The surface this nanobody covered, on an Arc-like DNA binding domain-containing protein from Sphingomonadales, was formed by a proline-rich loop and the ends of two helices. It offered tyrosine rings, exposed backbone and several charged side chains.

Target sequence: MRRKRQALYEADFVQCKVQIPVSFGERLKELKAAHKMRGLDNVVSAMIRKVEANYSPDDLVAPPPPEDHMNLKQIAIHIPREHHAFLEAVAHRNRGVTLGTALETVGAYVKDLTPAPVQLALIENEDTASG

Starting nanobody: QVQLQESGGGLVQAGGSLRLSCAASGNTDIINMMGWYRQAPGKEREFVAAIFSNGDTKYADSVKGRFTISRDNAKNTVYLQMNSLKPEDTAVYYCASNGRKYWGQGTQVTVSS

Folding the sequences together gives this model.
């Protein structure tokens, strides 16, 4: 039963390989440590979840490249299929930039990560970014 | 809910300067980006400039070196200093915040040759 549920859960995740500036990778590691998360996948999913609660992909404007934009590293993360689709839509809306740039873009719109997810009932009753 | 109010538009001769302002009100604590777009008659709205909460700025190639975006955080206001204006800069200029999520009503800029 546990392995059957785990396989169904894992079937909803996709591997996403992204090229990101080293500085952005360091930011992800800092967020992981500050929020005591298990892995970079969890950080990325939390960022996307927070942003998609308040934005459509069409809202997001990609920030300028950071100073180290030519110093890239690849990371491989496993994220929910819906989060991968969100990044693809962000990339498309910003003239087809890479998924790495889409992830950086999502990062520019995250003010804080919360340790607990926002419940749907609370979202329906509150329409503020701080909510 | 963020409300945006532009001001400072008008008529100016080519080579001249103009400064636009955009004041934000409402739930301003959520603002992470403010910017300017413009729309000339018969054309689609195009990006002009943006300033992000960390101070980073972004400009369209057509305005680099001539336009400067700045922000007064205490007033939740951004400014667009437009120098060396050209007739092709004629457009309605719109303020936006939180990317393309919130919009002002626009202010007309007309540059005469």
């Amino acid at each position: 039963m546990r392995r059957k549920r785990q396989a169904l859960y894992e079937a909803d995740f996709v591997q996403c390989k992204v090229q990101i500036p080293v500085s952005f990778g360091e930011r992800l590691k800092e967020l992981k440590a500050a929020h005591k998360m298990r892995g970079l996948d969890n950080v990325v999913s939390a960022m996307i979840r927070k942003v998609e609660a308040n934005y459509s992909p069409d809202d997001l404007v990609a920030p300028p490249p950071p100073e180290d934009h030519m110093n890239l590293k690849q990371i491989a993360i496993h994220i929910p299929r819906e989060h991968h689709a969100f990044l693809e839509a962000v990339a498309h809306r910003n003239r087809g930039v890479t998924l790495g740039t889409a992830l950086e873009t999502v990062g520019a719109y995250v003010k804080d990560l919360t340790p607990a997810p926002v419940q749907l009932a609370l979202i329906e009753n509150e329409d503020t970014a701080s909510g | 809910q963020v409300q945006l109010q532009e001001s400072g538009g008008g008529l100016v001769q080519a080579g001249g300067s103009l400064r636009l302002s955009c004041a934000a009100s409402g739930n301003t604590d959520i603002i992470n980006m403010m910017g300017w777009y413009r729309q000339a008659p018969g054309k689609e709205r195009e990006f002009v400039a943006a300033i992000f909460s960390n101070g980073d700025t972004k400009y369209a190639d057509s305005v680099k070196g001539r336009f400067t975006i700045s922000r007064d955080n205490a007033k939740n206001t951004v400014y667009l200093q437009m120098n060396s204006l050209k007739p092709e800069d004629t457009a309605v200029y719109y303020c936006a915040s939180n990317g393309r999520k919130y919009w002002g009503q626009g202010t007309q800029v007309t540059v005469s040759s």

Structures and outcomes alike were computed rather than measured, with binding judged from predicted interfaces. Residues are numbered sequentially along each chain, not by an antibody scheme. Each step edited the best design so far, called the parent, and was compared with it.

## Step 1: CDR1 and CDR2

Once Ile30Ser + Met33Thr + Phe52Trp was introduced, the predicted interaction weakened sharply. In the parent, Ile30 had only grazed the target, Met33 had rested on target Val61, and Phe52 had lain against target Pro63, Pro64 and Tyr109. The variant had no reliable pose from which to read new contacts, and the starting design remained the parent.

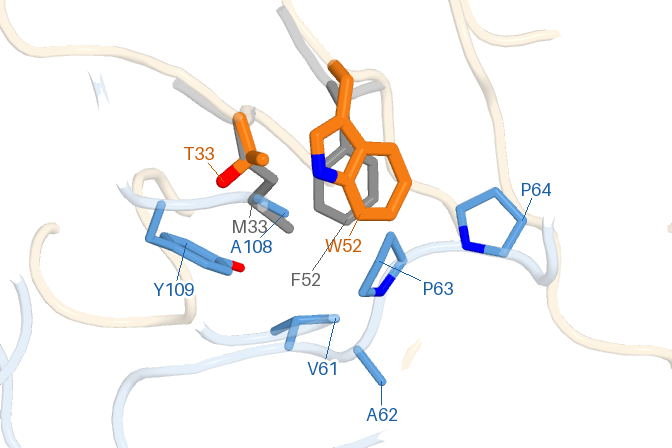
Phe52Trp and Met33Thr, laid onto the parent's pose near target Val61, Pro63, Pro64 and Tyr109, with old side chains gray, new ones orange and target residues blue. Only one of the repeated predictions is pictured each time, with dashes for its possible hydrogen bonds; the text follows the consensus of the predictions, so the two can differ.

## Step 2: Positions 30 and 52

The takeaway for Ile30Ser + Phe52Trp was that predicted binding improved. Ser30 stayed peripheral, while Trp52 gave up target Tyr109 and spread along Val61, Ala62, Pro63 and Pro64. A broad indole suits such a nonpolar stretch and was the likelier contributor, though it was not tested alone. Binder Arg100 also lost contact with the like-charged target Arg93. Both edits were kept, and the comparison identified Met33Thr as the damaging addition in step 1.

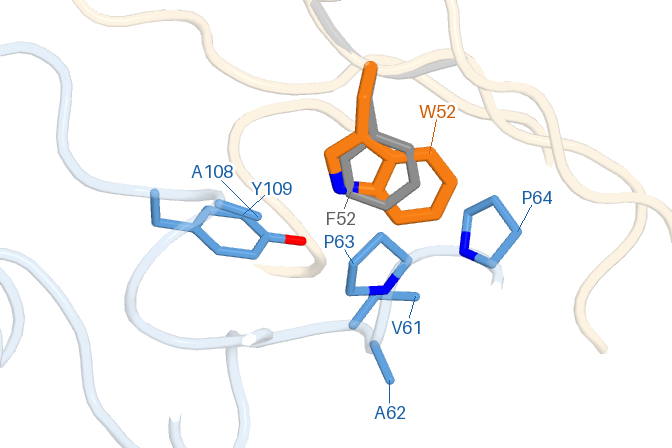
Phe52Trp beside target Val61, Ala62, Pro63, Pro64 and Tyr109.

## Step 3: Position 32

Following Asn32Val, the binder was expected to hold the target about as tightly as the parent. Asn32 had hydrogen-bonded to target Tyr55 and leaned on Tyr109, whereas valine lost the bond and lay against Tyr109 and Lys111. Nonpolar contact may have offset the polar loss. Binder Arg100 also returned to target Arg93. The edit was not adopted here.

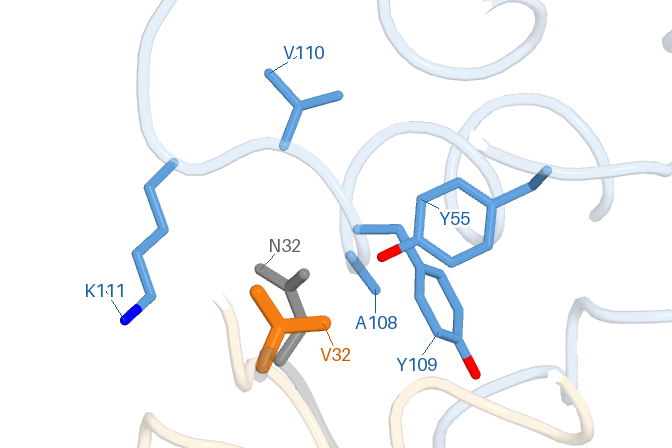
Asn32Val near target Tyr55, Tyr109 and Lys111.

## Step 4: Positions 29, 98 and 99

Modelling suggested that Asp29Gln + Asn98Trp + Gly99Ile severely hindered recognition. Asp29 had been marginal, but Asn98 had both touched and hydrogen-bonded to target Tyr55, and Gly99 had skimmed Asp59, Val61 and Tyr109. Two bulky residues may have crowded this part of CDR3, although no dependable pose emerged to show it. The parent stood.

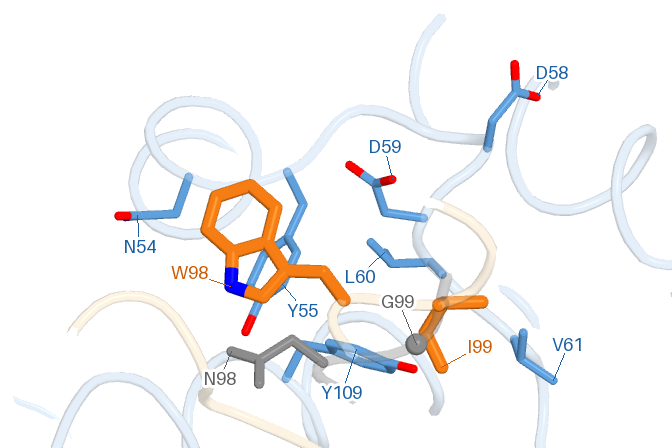
Asn98Trp and Gly99Ile near target Tyr55, Asp59, Val61 and Tyr109.

## Step 5: Edits across the CDRs

With Asn32Lys + Asp56Glu + Gly99Asn in place, the computed interaction became much weaker. The edits replaced binder residues that had met target Tyr55 and Tyr109 (Asn32), touched Pro64 (Asp56) and left room in CDR3 (Gly99). Lys32 might have been repelled by target Lys111, but the pose was too uncertain to assign blame. None was kept.

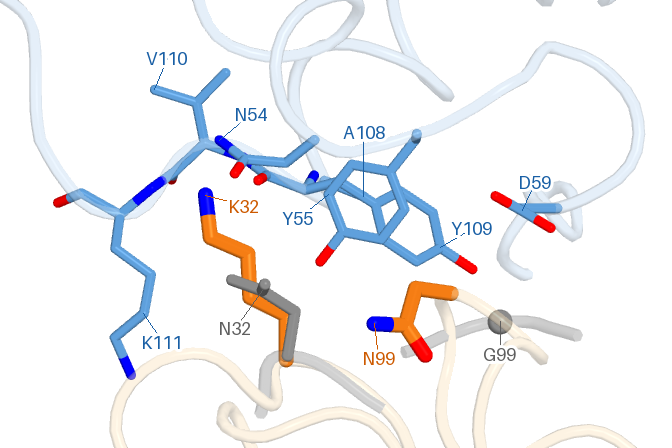
Gly99Asn and Asn32Lys, laid onto the parent's pose near target Tyr55, Asp59, Tyr109 and Lys111.

## Step 6: Positions 98 and 100

For Asn98Asp + Arg100Ile, the verdict was a steep fall in predicted binding, with no trustworthy pose. Arg100 had hydrogen-bonded to the backbone of target Asp58 and Leu60, paired main chains with Asp59, and lain across Asp59 and Val61. Isoleucine has no side-chain donors, and Asp98 would have brought negative charge toward an already acidic patch. Either could have mattered, and both were dropped.

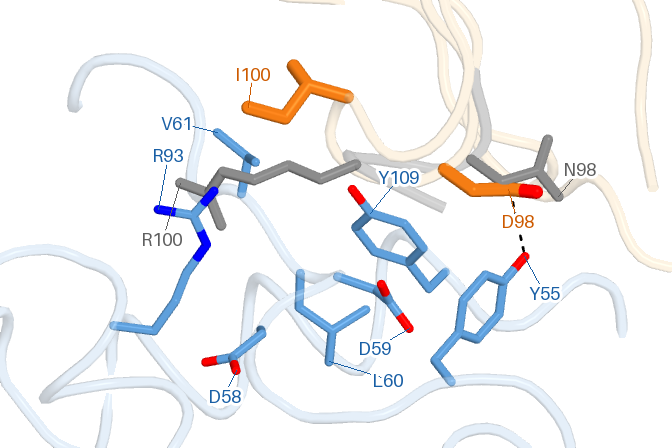
Arg100Ile and Asn98Asp near target Tyr55, Asp58, Asp59, Leu60 and Val61.

## Step 7: Positions 32, 53 and 57

After Asn32Val + Ser53Asp + Thr57Ile, the binder was predicted to grip more tightly. Val32 again traded the bond to target Tyr55 for contact with Tyr109 and Lys111. Ser53 had made no consistent contact, while Asp53 just reached Lys111, and position 57 brushed Pro64 before and after. Since Asn32Val alone had been neutral, the gain appeared to need at least one CDR2 edit, plausibly through attraction between Asp53 and the lysine. All three were carried forward.

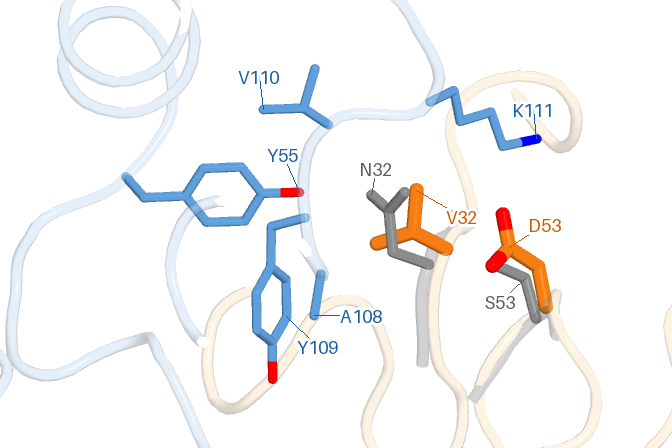
Asn32Val and Ser53Asp near target Tyr55, Tyr109 and Lys111.

## Step 8: Position 33

The model suggested that Met33Asn enhanced recognition. Methionine had rested on target Val61, whereas asparagine met Tyr109 and hydrogen-bonded to it. In this design, binder Asp53 also formed a salt bridge with target Lys111. Polarity alone would not explain the gain, given threonine's showing in step 1; the amide's reach and geometry probably mattered. This became the parent.

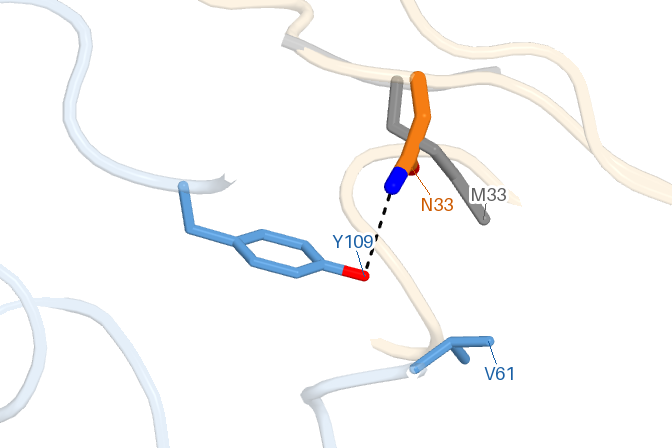
Met33Asn with target Val61 and Tyr109.

## Step 9: Position 101

Once Lys101Phe was made, the modelled interaction weakened greatly. Lys101 had lain on target Tyr55 and hydrogen-bonded to the backbone of Asn54. Phenylalanine touched Tyr55 and Asp59 but could not supply that bond. The ring was apparently a poor substitute for a positively charged donor beside an acidic residue, and lysine stayed.

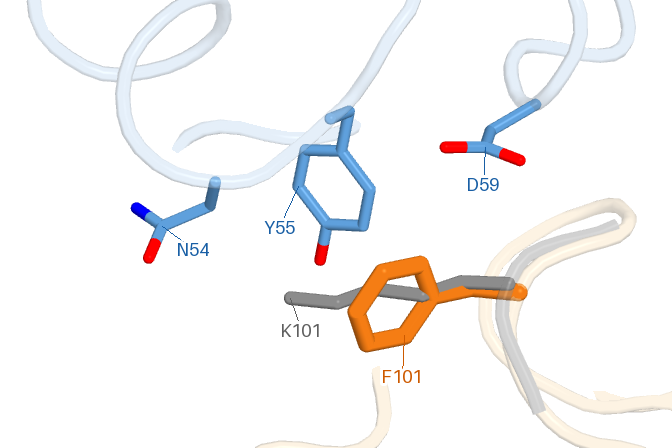
Lys101Phe near target Asn54, Tyr55 and Asp59.

## Step 10: Position 56

The upshot of Asp56Ser was that predicted binding held roughly steady. Both side chains sat against target Pro64, suggesting that this contact did not need a negative charge. The parent kept aspartate.

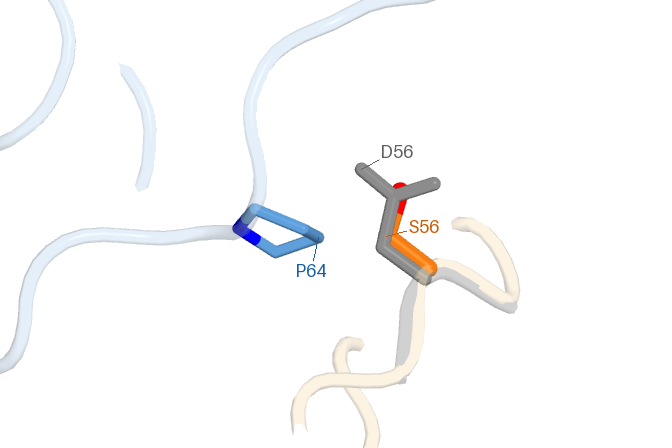
Asp56Ser beside target Pro64.

## Step 11: Position 31

Following Ile31Leu, expected binding was about as tight as the parent's. Both residues hydrogen-bonded to target Lys111 through their own backbone, which probably explained why a similar side chain changed little. Isoleucine was retained.

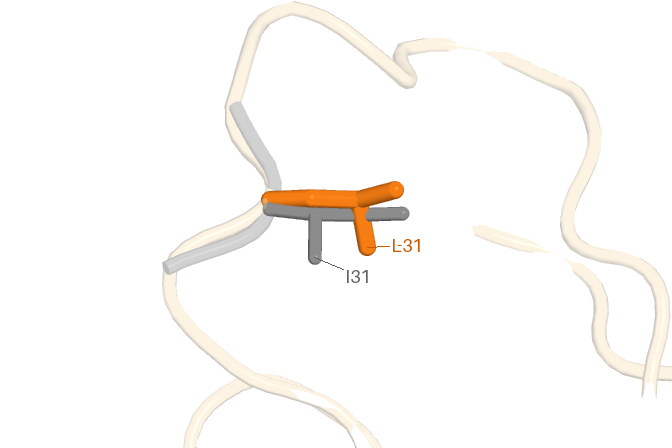
Ile31Leu, with no target residue close enough to be drawn.

## Step 12: Positions 57, 99 and 100

Modelling indicated that Ile57Asn + Gly99Lys + Arg100Val badly impaired recognition. Ile57 had scarcely met target Pro64, so suspicion fell more on CDR3. There, lysine added bulk where glycine had skimmed the target, and valine could not reproduce arginine's reach to the Asp58 backbone. Without a credible pose this remained inference, and the parent was unchanged.

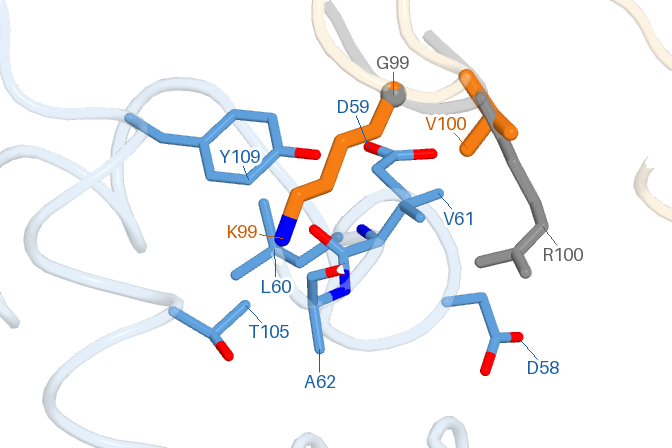
Arg100Val and Gly99Lys, laid onto the parent's pose near target Asp58, Asp59, Val61 and Tyr109.

## Step 13: Positions 32, 52 and 58

When Val32Asn + Trp52Phe + Lys58Ala was introduced, the predicted interaction weakened markedly. Asn32 regained its bond to target Tyr55, and binder Arg100 regained one to the Leu60 backbone. However, Phe52 gave up Val61 and Ala62 while picking up Tyr109, and Ala58 merely touched Pro64 where lysine had bonded to the Ala62 backbone. The weaker hold on the proline-rich loop probably outweighed the gains, though the edits were not separated. All were discarded.

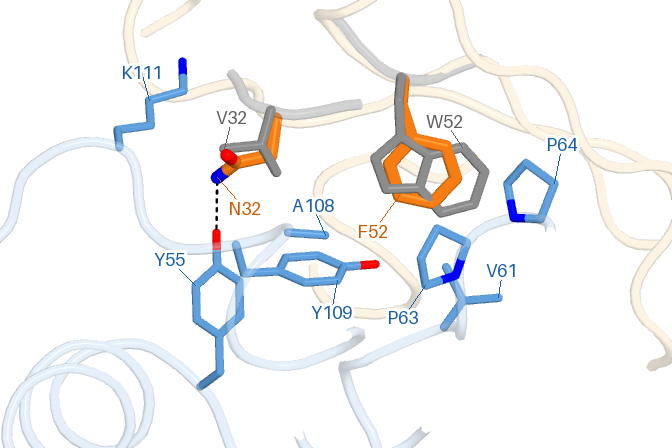
Trp52Phe and Val32Asn near target Tyr55, Val61, Pro63, Pro64, Tyr109 and Lys111.

## Step 14: Positions 32, 33 and 57

The takeaway for Val32Leu + Asn33Met + Ile57Thr was a large drop in computed binding. Leu32 kept valine's partners and Thr57 still brushed target Pro64, but Met33 returned to Val61, abandoning the bond to Tyr109. Target Lys111 lost both its hydrogen bond with binder Ile31 and its salt bridge with Asp53, although Arg100 gained a bond to the target's Leu60 backbone. Undoing step 8 likely contributed, and the larger leucine may have disturbed Lys111. The parent stood.

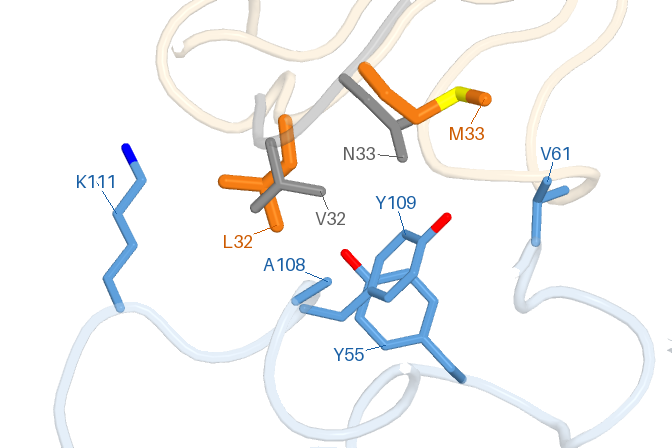
Val32Leu and Asn33Met near target Val61, Tyr109 and Lys111.

## Step 15: Positions 31 and 99

After Ile31Phe + Gly99Ser, the binder was predicted to hold the target far less tightly, and could not be placed reliably. Ile31 had bonded to target Lys111 through its backbone, and Gly99 had lain just off Asp59, Val61 and Tyr109. Even serine may have been too large there, or CDR3 may have needed glycine's flexibility, but the new ring at 31 could also have been responsible. Neither edit was kept.

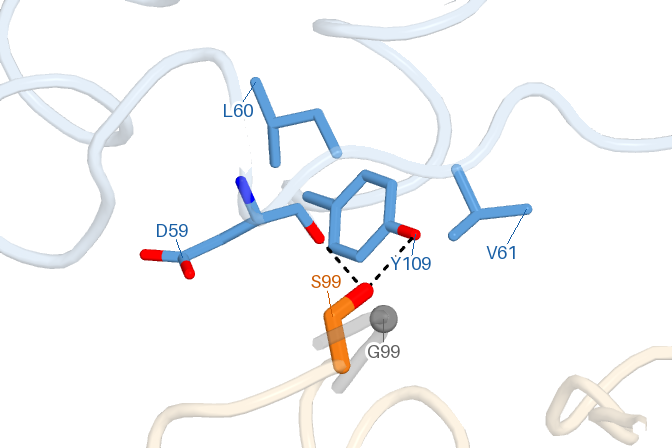
Gly99Ser near target Asp59, Leu60, Val61 and Tyr109.

## What this target wants

The best design came from step 8 and carried Ile30Ser + Asn32Val + Met33Asn + Phe52Trp + Ser53Asp + Thr57Ile. Its predicted binding was far better than that of the start, with a confidently modelled interface.

Final nanobody: QVQLQESGGGLVQAGGSLRLSCAASGNTDSIVNMGWYRQAPGKEREFVAAIWDNGDIKYADSVKGRFTISRDNAKNTVYLQMNSLKPEDTAVYYCASNGRKYWGQGTQVTVSS

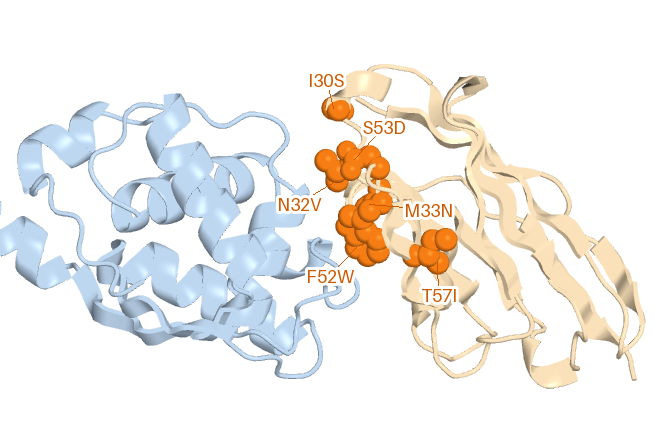
The whole final complex, target pale blue and binder pale orange, with side chains that differ from the start as orange spheres.

Along the target's Val61 to Pro64 stretch, the predictions favored a broad aromatic at binder position 52, flanked by framework Phe47 on Val61 and Lys58 bonding to the Ala62 backbone. Around target Tyr109 and Lys111, they favored an amide at binder position 33 and an acid at 53, with valine or asparagine workable at 32. Around target Asn54 to Asp59, they favored keeping binder Asn98 for Tyr55 and the long, positive donors Arg100 and Lys101 for the exposed backbone.

Leucine at binder position 31 and serine at 56 were tolerated. The predictions argued against threonine at 33 and phenylalanine at 101. Every variant that replaced Asn98, Gly99 or Arg100 also fared far worse, so those residues looked best left alone, although none was changed in isolation.